# Nanobody substitutions against a YpoC-like domain-containing protein

The target was a YpoC-like domain-containing protein from Bacillaceae.

Target sequence: MKEMTLSIPLQLKDPFFFPDLKVRVDTSHIIPYEPFFAYEILYFNEESPGSLPWVDHEYFINNILKSWREGEECLKTLFNKRSKDTLPLMKKSIAQAYMLLYWSNSMPVILNSDITPIDSLSIKPVNAGERMSFIRINPTLFHSFVQLSQLFVEQHKQYAKSLALKRAREN

Starting nanobody, numbered sequentially rather than by an antibody scheme: QLQLVESGGGLVQAGGSLRLSCTASGSTLLMGWFRQGPGKEREFVAYIFWSNGTTYYADSVKGRFTISRDNAKNTLYLQMNSLKSEDTAVYYCAAYPTVESPELVWGKGTRVTVSS

Structure prediction before any mutation:
């Protein structure tokens, strides 16, 4: 096990995900939500993360979508039972939505909207920036969960369309 | 703006070898190779990270391809050995100049054809 303590880079400065200025990253076994955006943290600190999910993104996007579908079913149960603690899984799911949004555009996640706002992305859901802002401000509302689910569906469709168009041009 | 110029592509027999080169006009954080075969999407091949020389390879080329660089010449190499027909593709050099670069900078590509 190789752990590093790294500073939160300007691109990922975001108290919602990172209340502290530093974070520990396991460089021998990188998990993209332990800590949140582990690949980006290494990359922006100029440490090699190995594979870059936004460079060879199909495998990583498929894993994010699989993990989201499992988390979505769990969140449905938690909200249906009016559980008081949906926040941890909602935070993970919101992080996965950022990964899907940015990686499907061949870009690392950038949380700092002054650098690369969601609405500047080439493929994105309609009003994605405004919708994500609402979800982040209200992460325990059932409506935020519904909107998040819709963002995943819409972005997955945009990604699949983008791949189909790219294949057609190359033929 | 950073410019990348590939060379070294050509026709080669299966089992043979070929060495690709890519010269960069300036400094980079990371350089690598991608390829696009007939009817396929562009796929990652290998990259090298400037700060510590760490290399990474796609599973399909591990043990057959070697990525390397000559720092003095700002030149990236891909040594391709034990070539197979499925290695036929246009090979693209690509780079991130800095971490602030949101997208890869791409070369124009060089064609590699592996005949059986």
């Amino acid at each position: 096990m190789k752990e590093m303590t790294l500073s939160i880079p300007l691109q990922l400065k975001d108290p919602f995900f990172f209340p502290d200025l530093k974070v520990r990253v396991d460089t021998s076994h990188i998990i993209p939500y332990e800590p949140f955006f582990a690949y980006e943290i290494l990359y922006f600190n100029e440490e090699s993360p190995g594979s870059l999910p936004w460079v060879d993104h199909e495998y990583f996007i498929n894993n994010i979508l699989k993990s989201w579908r499992e988390g979505e079913e769990c969140l449905k149960t938690l909200f249906n039972k009016r559980s008081k603690d949906t926040l941890p899984l909602m935070k993970k799911s919101i992080a996965q939505a950022y990964m899907l949004l940015y990686w499907s555009n061949s870009m690392p996640v950038i949380l700092n909207s002054d650098i690369t706002p969601i609405d500047s992305l080439s493929i994105k859901p309609v009003n994605a920036g405004e919708r994500m802002s609402f979800i982040r401000i209200n992460p325990t509302l059932f409506h935020s969960f519904v909107q998040l689910s819709q963002l995943f569906v819409e972005q997955h469709k945009q990604y699949a369309k983008s791949l189909a168009l790219k294949r057609a041009r190359e033929n | 703006q950073l410019q990348l110029v590939e060379s070294g592509g050509g026709l080669v027999q299966a089992g043979g070898s070929l060495r690709l080169s890519c010269t960069a006009s300036g400094s980079t954080l990371l350089m690598g190779w991608f390829r696009q075969g007939p009817g396929k999407e562009r796929e990652f091949v290998a990259y090298i990270f400037w700060s510590n020389g760490t290399t990474y390879y796609a599973d399909s080329v591990k043990g057959r391809f070697t990525i390397s660089r000559d720092n003095a010449k700002n030149t990236l190499y891909l040594q391709m050995n034990s070539l197979k027909s499925e290695d036929t593709a246009v090979y693209y050099c690509a780079a991130y100049p800095t971490v602030e670069s949101p997208e890869l900078v791409w070369g124009k590509g060089t064609r590699v054809t592996v005949s059986s």

Every structure and binding outcome described here was predicted by computation, and none was measured.

## The binder's aromatic face and CDR3

The mutant carrying Tyr96 to Val was predicted to have far lower affinity than the starting design, which served as the baseline. Tyr96, early in the binder's CDR3 loop, had rested against target Tyr43 and Trp54 and formed a hydrogen bond with Trp54. With valine, the complex could not be modelled reliably. A short, branched side chain probably could not span that aromatic patch, and it offered no hydrogen-bonding group. Tyr96 was kept.

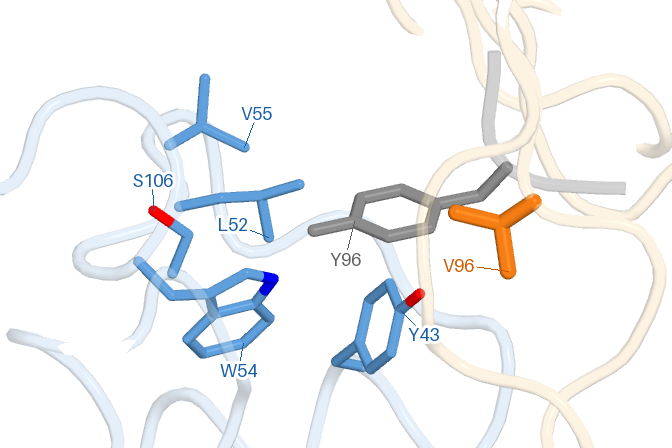
Binder Tyr96 (gray) to Val (orange), with target residues including Tyr43, Trp54 and Val55 in blue. Dashes in these pictures mark polar contacts in a single prediction; the description keeps to bonds found in a majority of the models.

Under Tyr47 to Ile, the predicted interaction with the target was strongly disfavoured. Binder Tyr47, at the start of CDR2, had hydrogen-bonded to the backbone of target Gly50 and leaned on Leu52 in the same loop. No dependable binding arrangement emerged for the mutant. Isoleucine retained hydrophobicity but lacked the ring and hydroxyl, suggesting that hydrophobicity alone was insufficient here. The baseline stood.

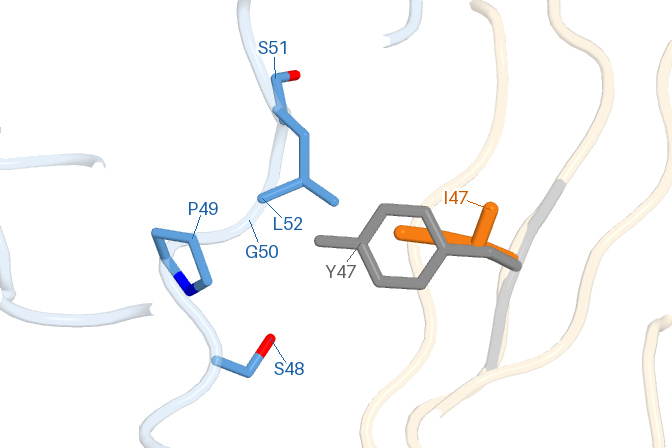
Binder Tyr47 to Ile, laid onto the earlier design's pose beside target Ser48, Gly50 and Leu52.

As for Glu100 to Ser, the binder was predicted to bind about as well as before. This CDR3 glutamate had only grazed target Gln11, and serine made similarly faint contact with target Ile115 and Thr116. Neither side chain appeared to contribute much in this background, which may explain why removing the charge mattered little. Glu100 stayed.

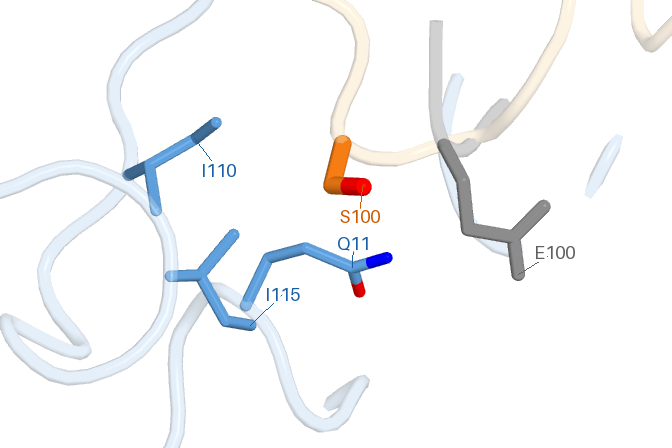
Binder Glu100 to Ser, with target Gln11, Ile110 and Ile115.

When the binder took on Phe49 to Asn, the computed result was a large loss of binding. The CDR2 phenylalanine had lain across target Tyr43, Glu46, Glu47 and Ser48, where a helix gives way to a loop. The mutant's placement was uncertain. A broad ring can cover both an aromatic neighbour and the carbon portions of polar residues, and the small, polar asparagine was probably unable to do the same. It was set aside.

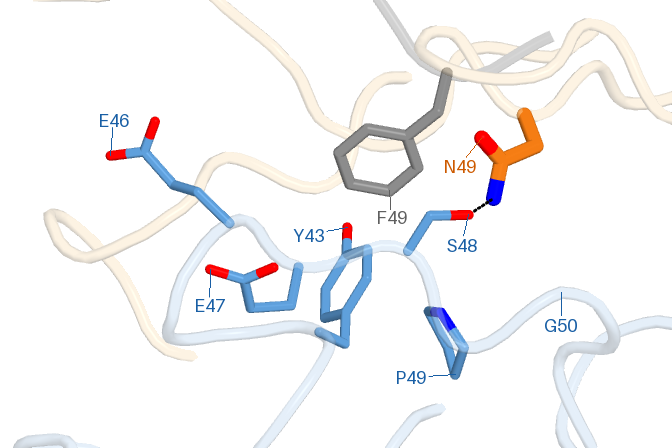
Binder Phe49 to Asn, with target Tyr43, Glu46, Glu47 and Ser48.

The Tyr47 to Arg mutant was classed by the prediction as sharply affinity-lowering. Arginine is long and can donate hydrogen bonds, but no trustworthy model showed it taking over the binder tyrosine's contacts with target Gly50 and Leu52. Its flexibility and charge may have made it a poor replacement for a rigid, neutral ring. The baseline was unchanged.

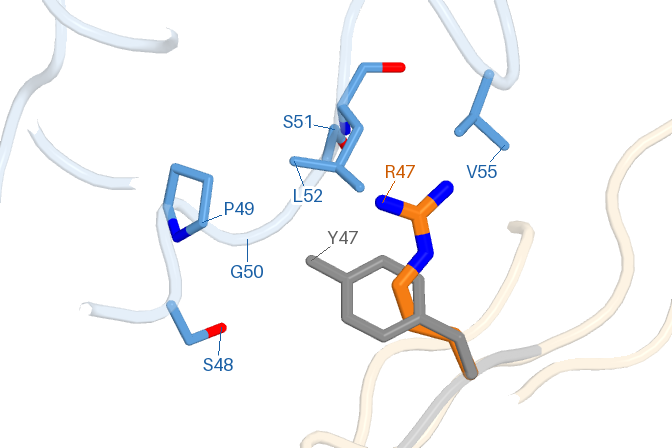
Binder Tyr47 to Arg, superimposed on the earlier design's pose, with target Ser48 through Leu52 and Val55.

With Tyr47 to Val, the modelled interaction was heavily disfavoured, and the binder had no well-defined position on the target. Valine is even smaller than isoleucine and likewise has no side-chain group to bond with the backbone of target Gly50. Together, these replacements suggested that the site depended on tyrosine's combination of reach, flat surface and polar tip, so Tyr47 remained.

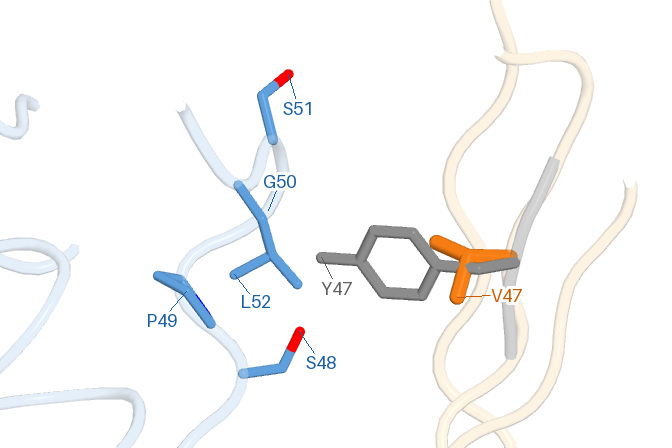
Binder Tyr47 to Val, laid onto the earlier design's pose beside the target loop from Ser48 to Leu52.

In the case of Tyr56 to Leu, the binder ended up with far weaker predicted binding. Tyr56, on the strand leaving CDR2, had sat against target Gly50, whereas the leucine mutant could not be placed with any certainty. Glycine leaves the backbone exposed, and a flat ring plausibly fitted that surface better than a branched side chain. The substitution was dropped.

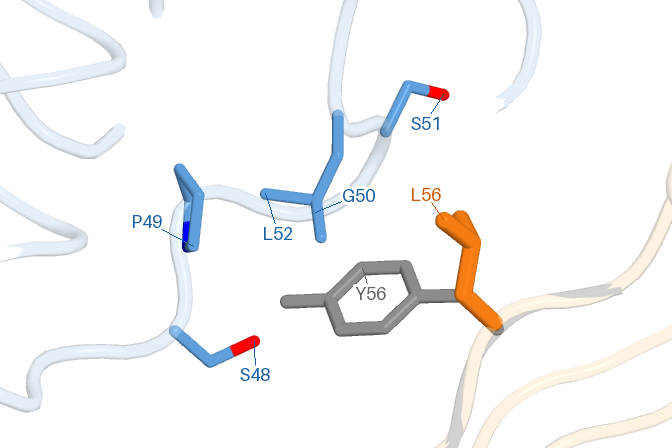
Binder Tyr56 to Leu, overlaid on the earlier design's pose near target Pro49, Gly50 and Ser51.

## Binder loops near target Tyr43, Glu46 and Met107

Changing Leu29 to Met produced a large loss of predicted binding. Leu29, in the binder's CDR1, had nestled against target Tyr43 and Glu46. Methionine is similar in size and also hydrophobic, yet it yielded no reliable complex. Its more flexible, unbranched chain may have filled the site less well, although no contacts were available to explain so large an effect. It was not carried forward.

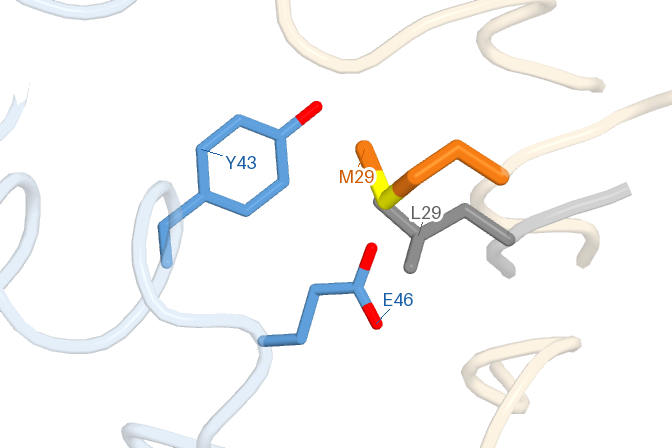
Binder Leu29 to Met, with target Tyr43 and Glu46.

The Pro102 to Ser mutant was annotated computationally as affinity-lowering. Binder Pro102 had merely brushed target Ser106, Met107 and Pro108, and the mutant's binding mode was unresolved. Such light contacts did not readily account for the result. Proline restricts the backbone, so serine may have loosened CDR3. The proline was retained.

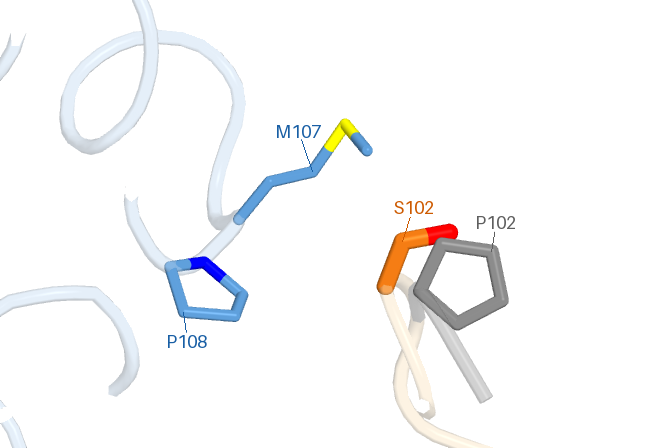
Binder Pro102 to Ser, laid onto the earlier design's pose beside target Met107 and Pro108.

Under Thr54 to Asn, interaction with the target was predicted to be favoured. In the binder's CDR2, threonine had touched target Ser48, while asparagine instead hydrogen-bonded to the backbone of target Glu46. Elsewhere, binder Leu104 gained contact with target Val55, and binder Phe49 lost contact with target Ser48. The longer amide side chain probably reached a backbone partner that threonine could not. This mutant became the baseline.

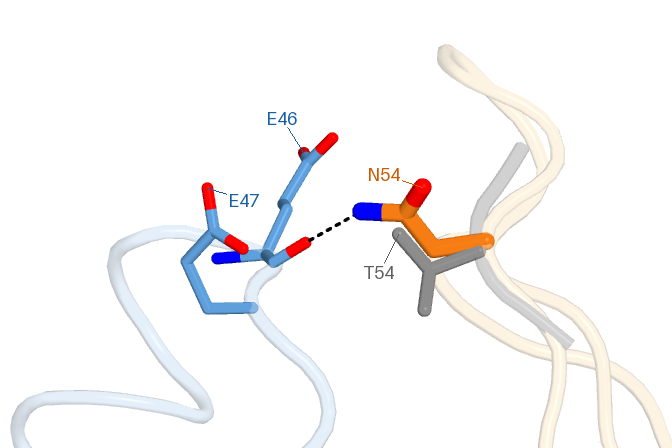
Binder Thr54 to Asn, with the old binder laid onto the new pose beside target Glu46 and Glu47.

As for Leu29 to Phe, the binder ended up binding far better in the prediction. Phenylalanine met the same target residues as leucine, Tyr43 and Glu46. Binder Phe49 also gained packing against target Glu47 and Ser48, as did binder Glu100 against target Gln11. The larger, rigid ring may have fitted the end of the target helix more fully and steadied the wider interface, which flexible methionine apparently could not do. Phe29 joined Asn54 in the baseline.

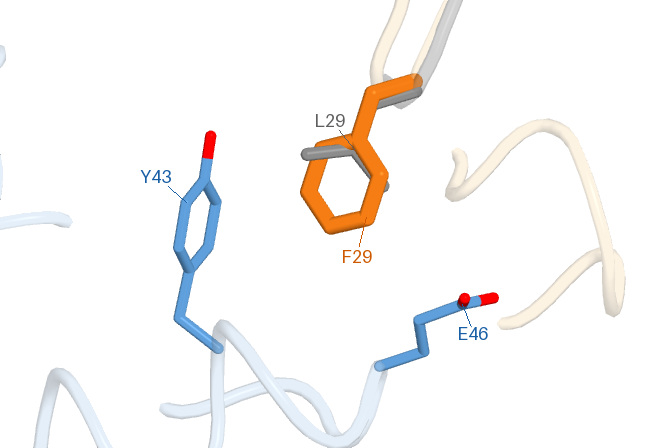
Binder Leu29 to Phe, with target Tyr43 and Glu46.

## CDR2 and the target loop from Glu46 to Leu52

When this baseline took on Tyr47 to Arg, the result was a large predicted loss of binding. Arginine preserved tyrosine's hydrogen bonds to target Ser48 and the Gly50 backbone, along with the Leu52 contact, but no longer packed against Ser48. Binder Asn52 gained hydrogen bonding and packing with target Glu46, and binder Tyr56 reached target Ser48. However, binder Phe34 parted from target Val55, and binder Tyr96 lost its packing with target Trp54. The polar contacts seemingly could not compensate for the lost aromatic packing, and Tyr47 was kept.

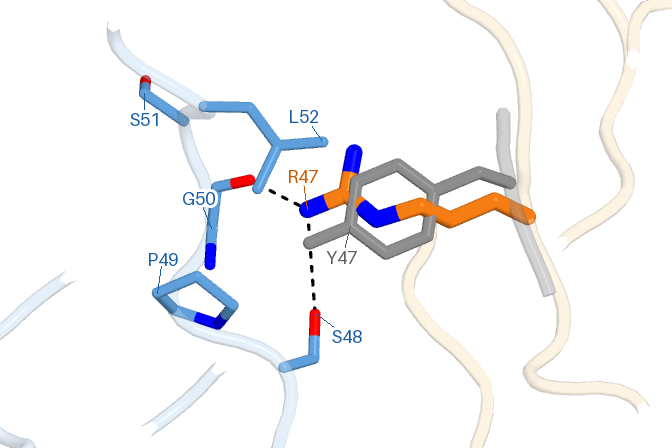
Binder Tyr47 to Arg, with target Ser48, Gly50 and Leu52.

The Asn52 to Asp mutant was computed to be strongly affinity-lowering. Binder Asn52 had hydrogen-bonded to the backbone of target Glu46. The mutant adopted a different pose, in which aspartate lay against target Arg82 and formed a salt bridge with it. Aspartate lacks the amide's hydrogen-bond donor, and its charge may have been repelled by target Glu46 and Glu47. The new salt bridge thus came with a displaced binder, and the substitution was rejected.

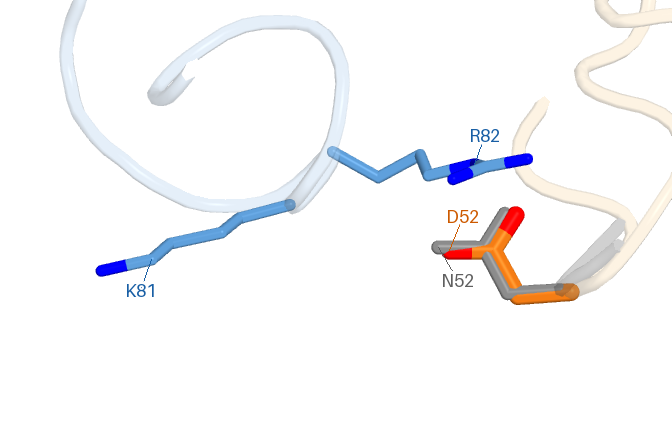
Binder Asn52 to Asp, with the old binder laid onto the new pose beside target Lys81 and Arg82.

## The target helix at Tyr43 and Phe44

Under Val99 to Pro, the modelled interaction was favoured. Both valine and proline at this CDR3 position rested against target Phe44, so the contacts alone did not explain the gain. Proline's ring often sits well on aromatic side chains, and its constrained backbone may have held the loop in a suitable shape. Pro99 was added to the baseline.

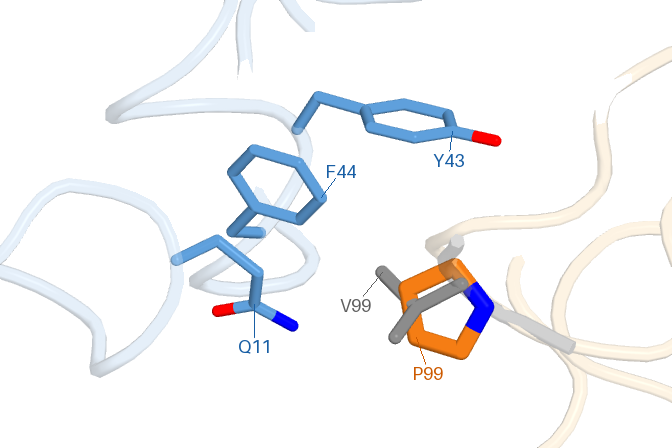
Binder Val99 to Pro, with target Gln11, Tyr43 and Phe44.

As for Phe29 to His, the binder was expected to bind worse. Histidine maintained the packing with target Tyr43 and Glu46 and added a hydrogen bond to the Tyr43 backbone. Binder Leu30 also came against target Tyr43, while binder Tyr47 lost its packing with target Ser48. Burying a smaller, more polar ring may have cost more than the new bond returned. Phe29 stayed.

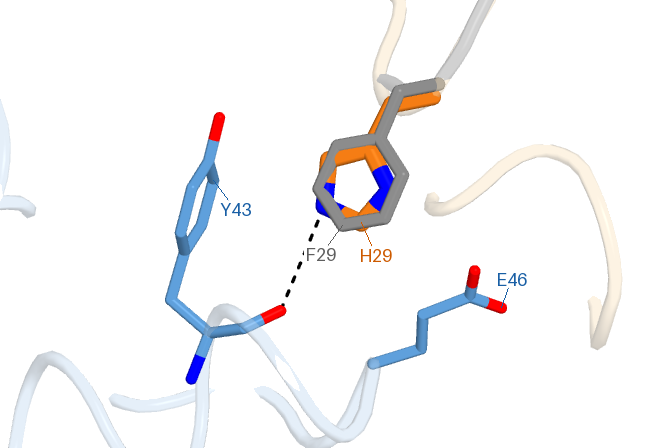
Binder Phe29 to His, with target Tyr43 and Glu46.

## The interface as a whole

The best design of the series combined Leu29 to Phe, Thr54 to Asn and Val99 to Pro. It ranked far above the start in predicted binding, and its interface was modelled with confidence.

Final nanobody: QLQLVESGGGLVQAGGSLRLSCTASGSTFLMGWFRQGPGKEREFVAYIFWSNGNTYYADSVKGRFTISRDNAKNTLYLQMNSLKSEDTAVYYCAAYPTPESPELVWGKGTRVTVSS

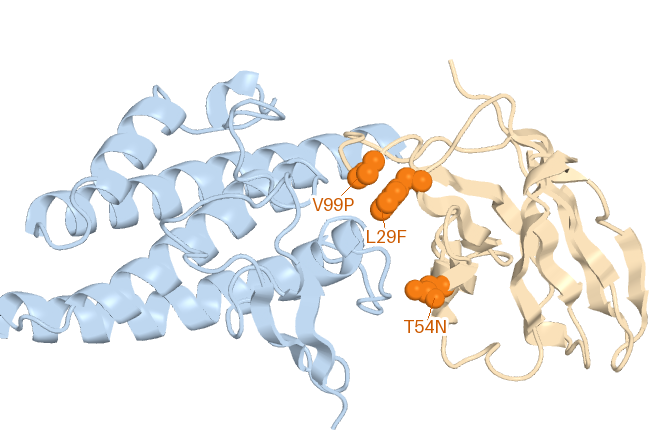
The final complex, with the target pale blue, the binder pale orange and the substituted side chains Phe29, Asn54 and Pro99 as orange spheres.

The predictions favoured an aromatic binder surface over the target stretch from Tyr43 to Val55. Binder Phe29 and Phe49 covered target Tyr43 and Glu46, while binder Tyr47 and Tyr56 lay along the loop around target Gly50, with Tyr47 also supplying hydrogen bonds. Binder Phe34, Tyr96 and Leu104 gathered around target Val55 in the final model.

Beside that surface, the preferred side chains were neutral amides at binder positions 52 and 54, both bonded to the backbone of target Glu46. Prolines were favoured at positions 99 and 102, against target Phe44 and Met107 respectively. Position 100 tolerated serine in the starting design, although the final Glu100 hydrogen-bonded to target Gln11 and touched Ile110 and Ile115, so that tolerance may not carry over.

The predictions argued against trading the interface rings for aliphatic, polar or charged side chains, placing methionine at position 29, replacing Pro102 with serine, or putting a negative charge at position 52. They favoured close ring packing supported by neutral hydrogen bonds, and an added polar contact was no advantage when it came with lost packing or a changed pose.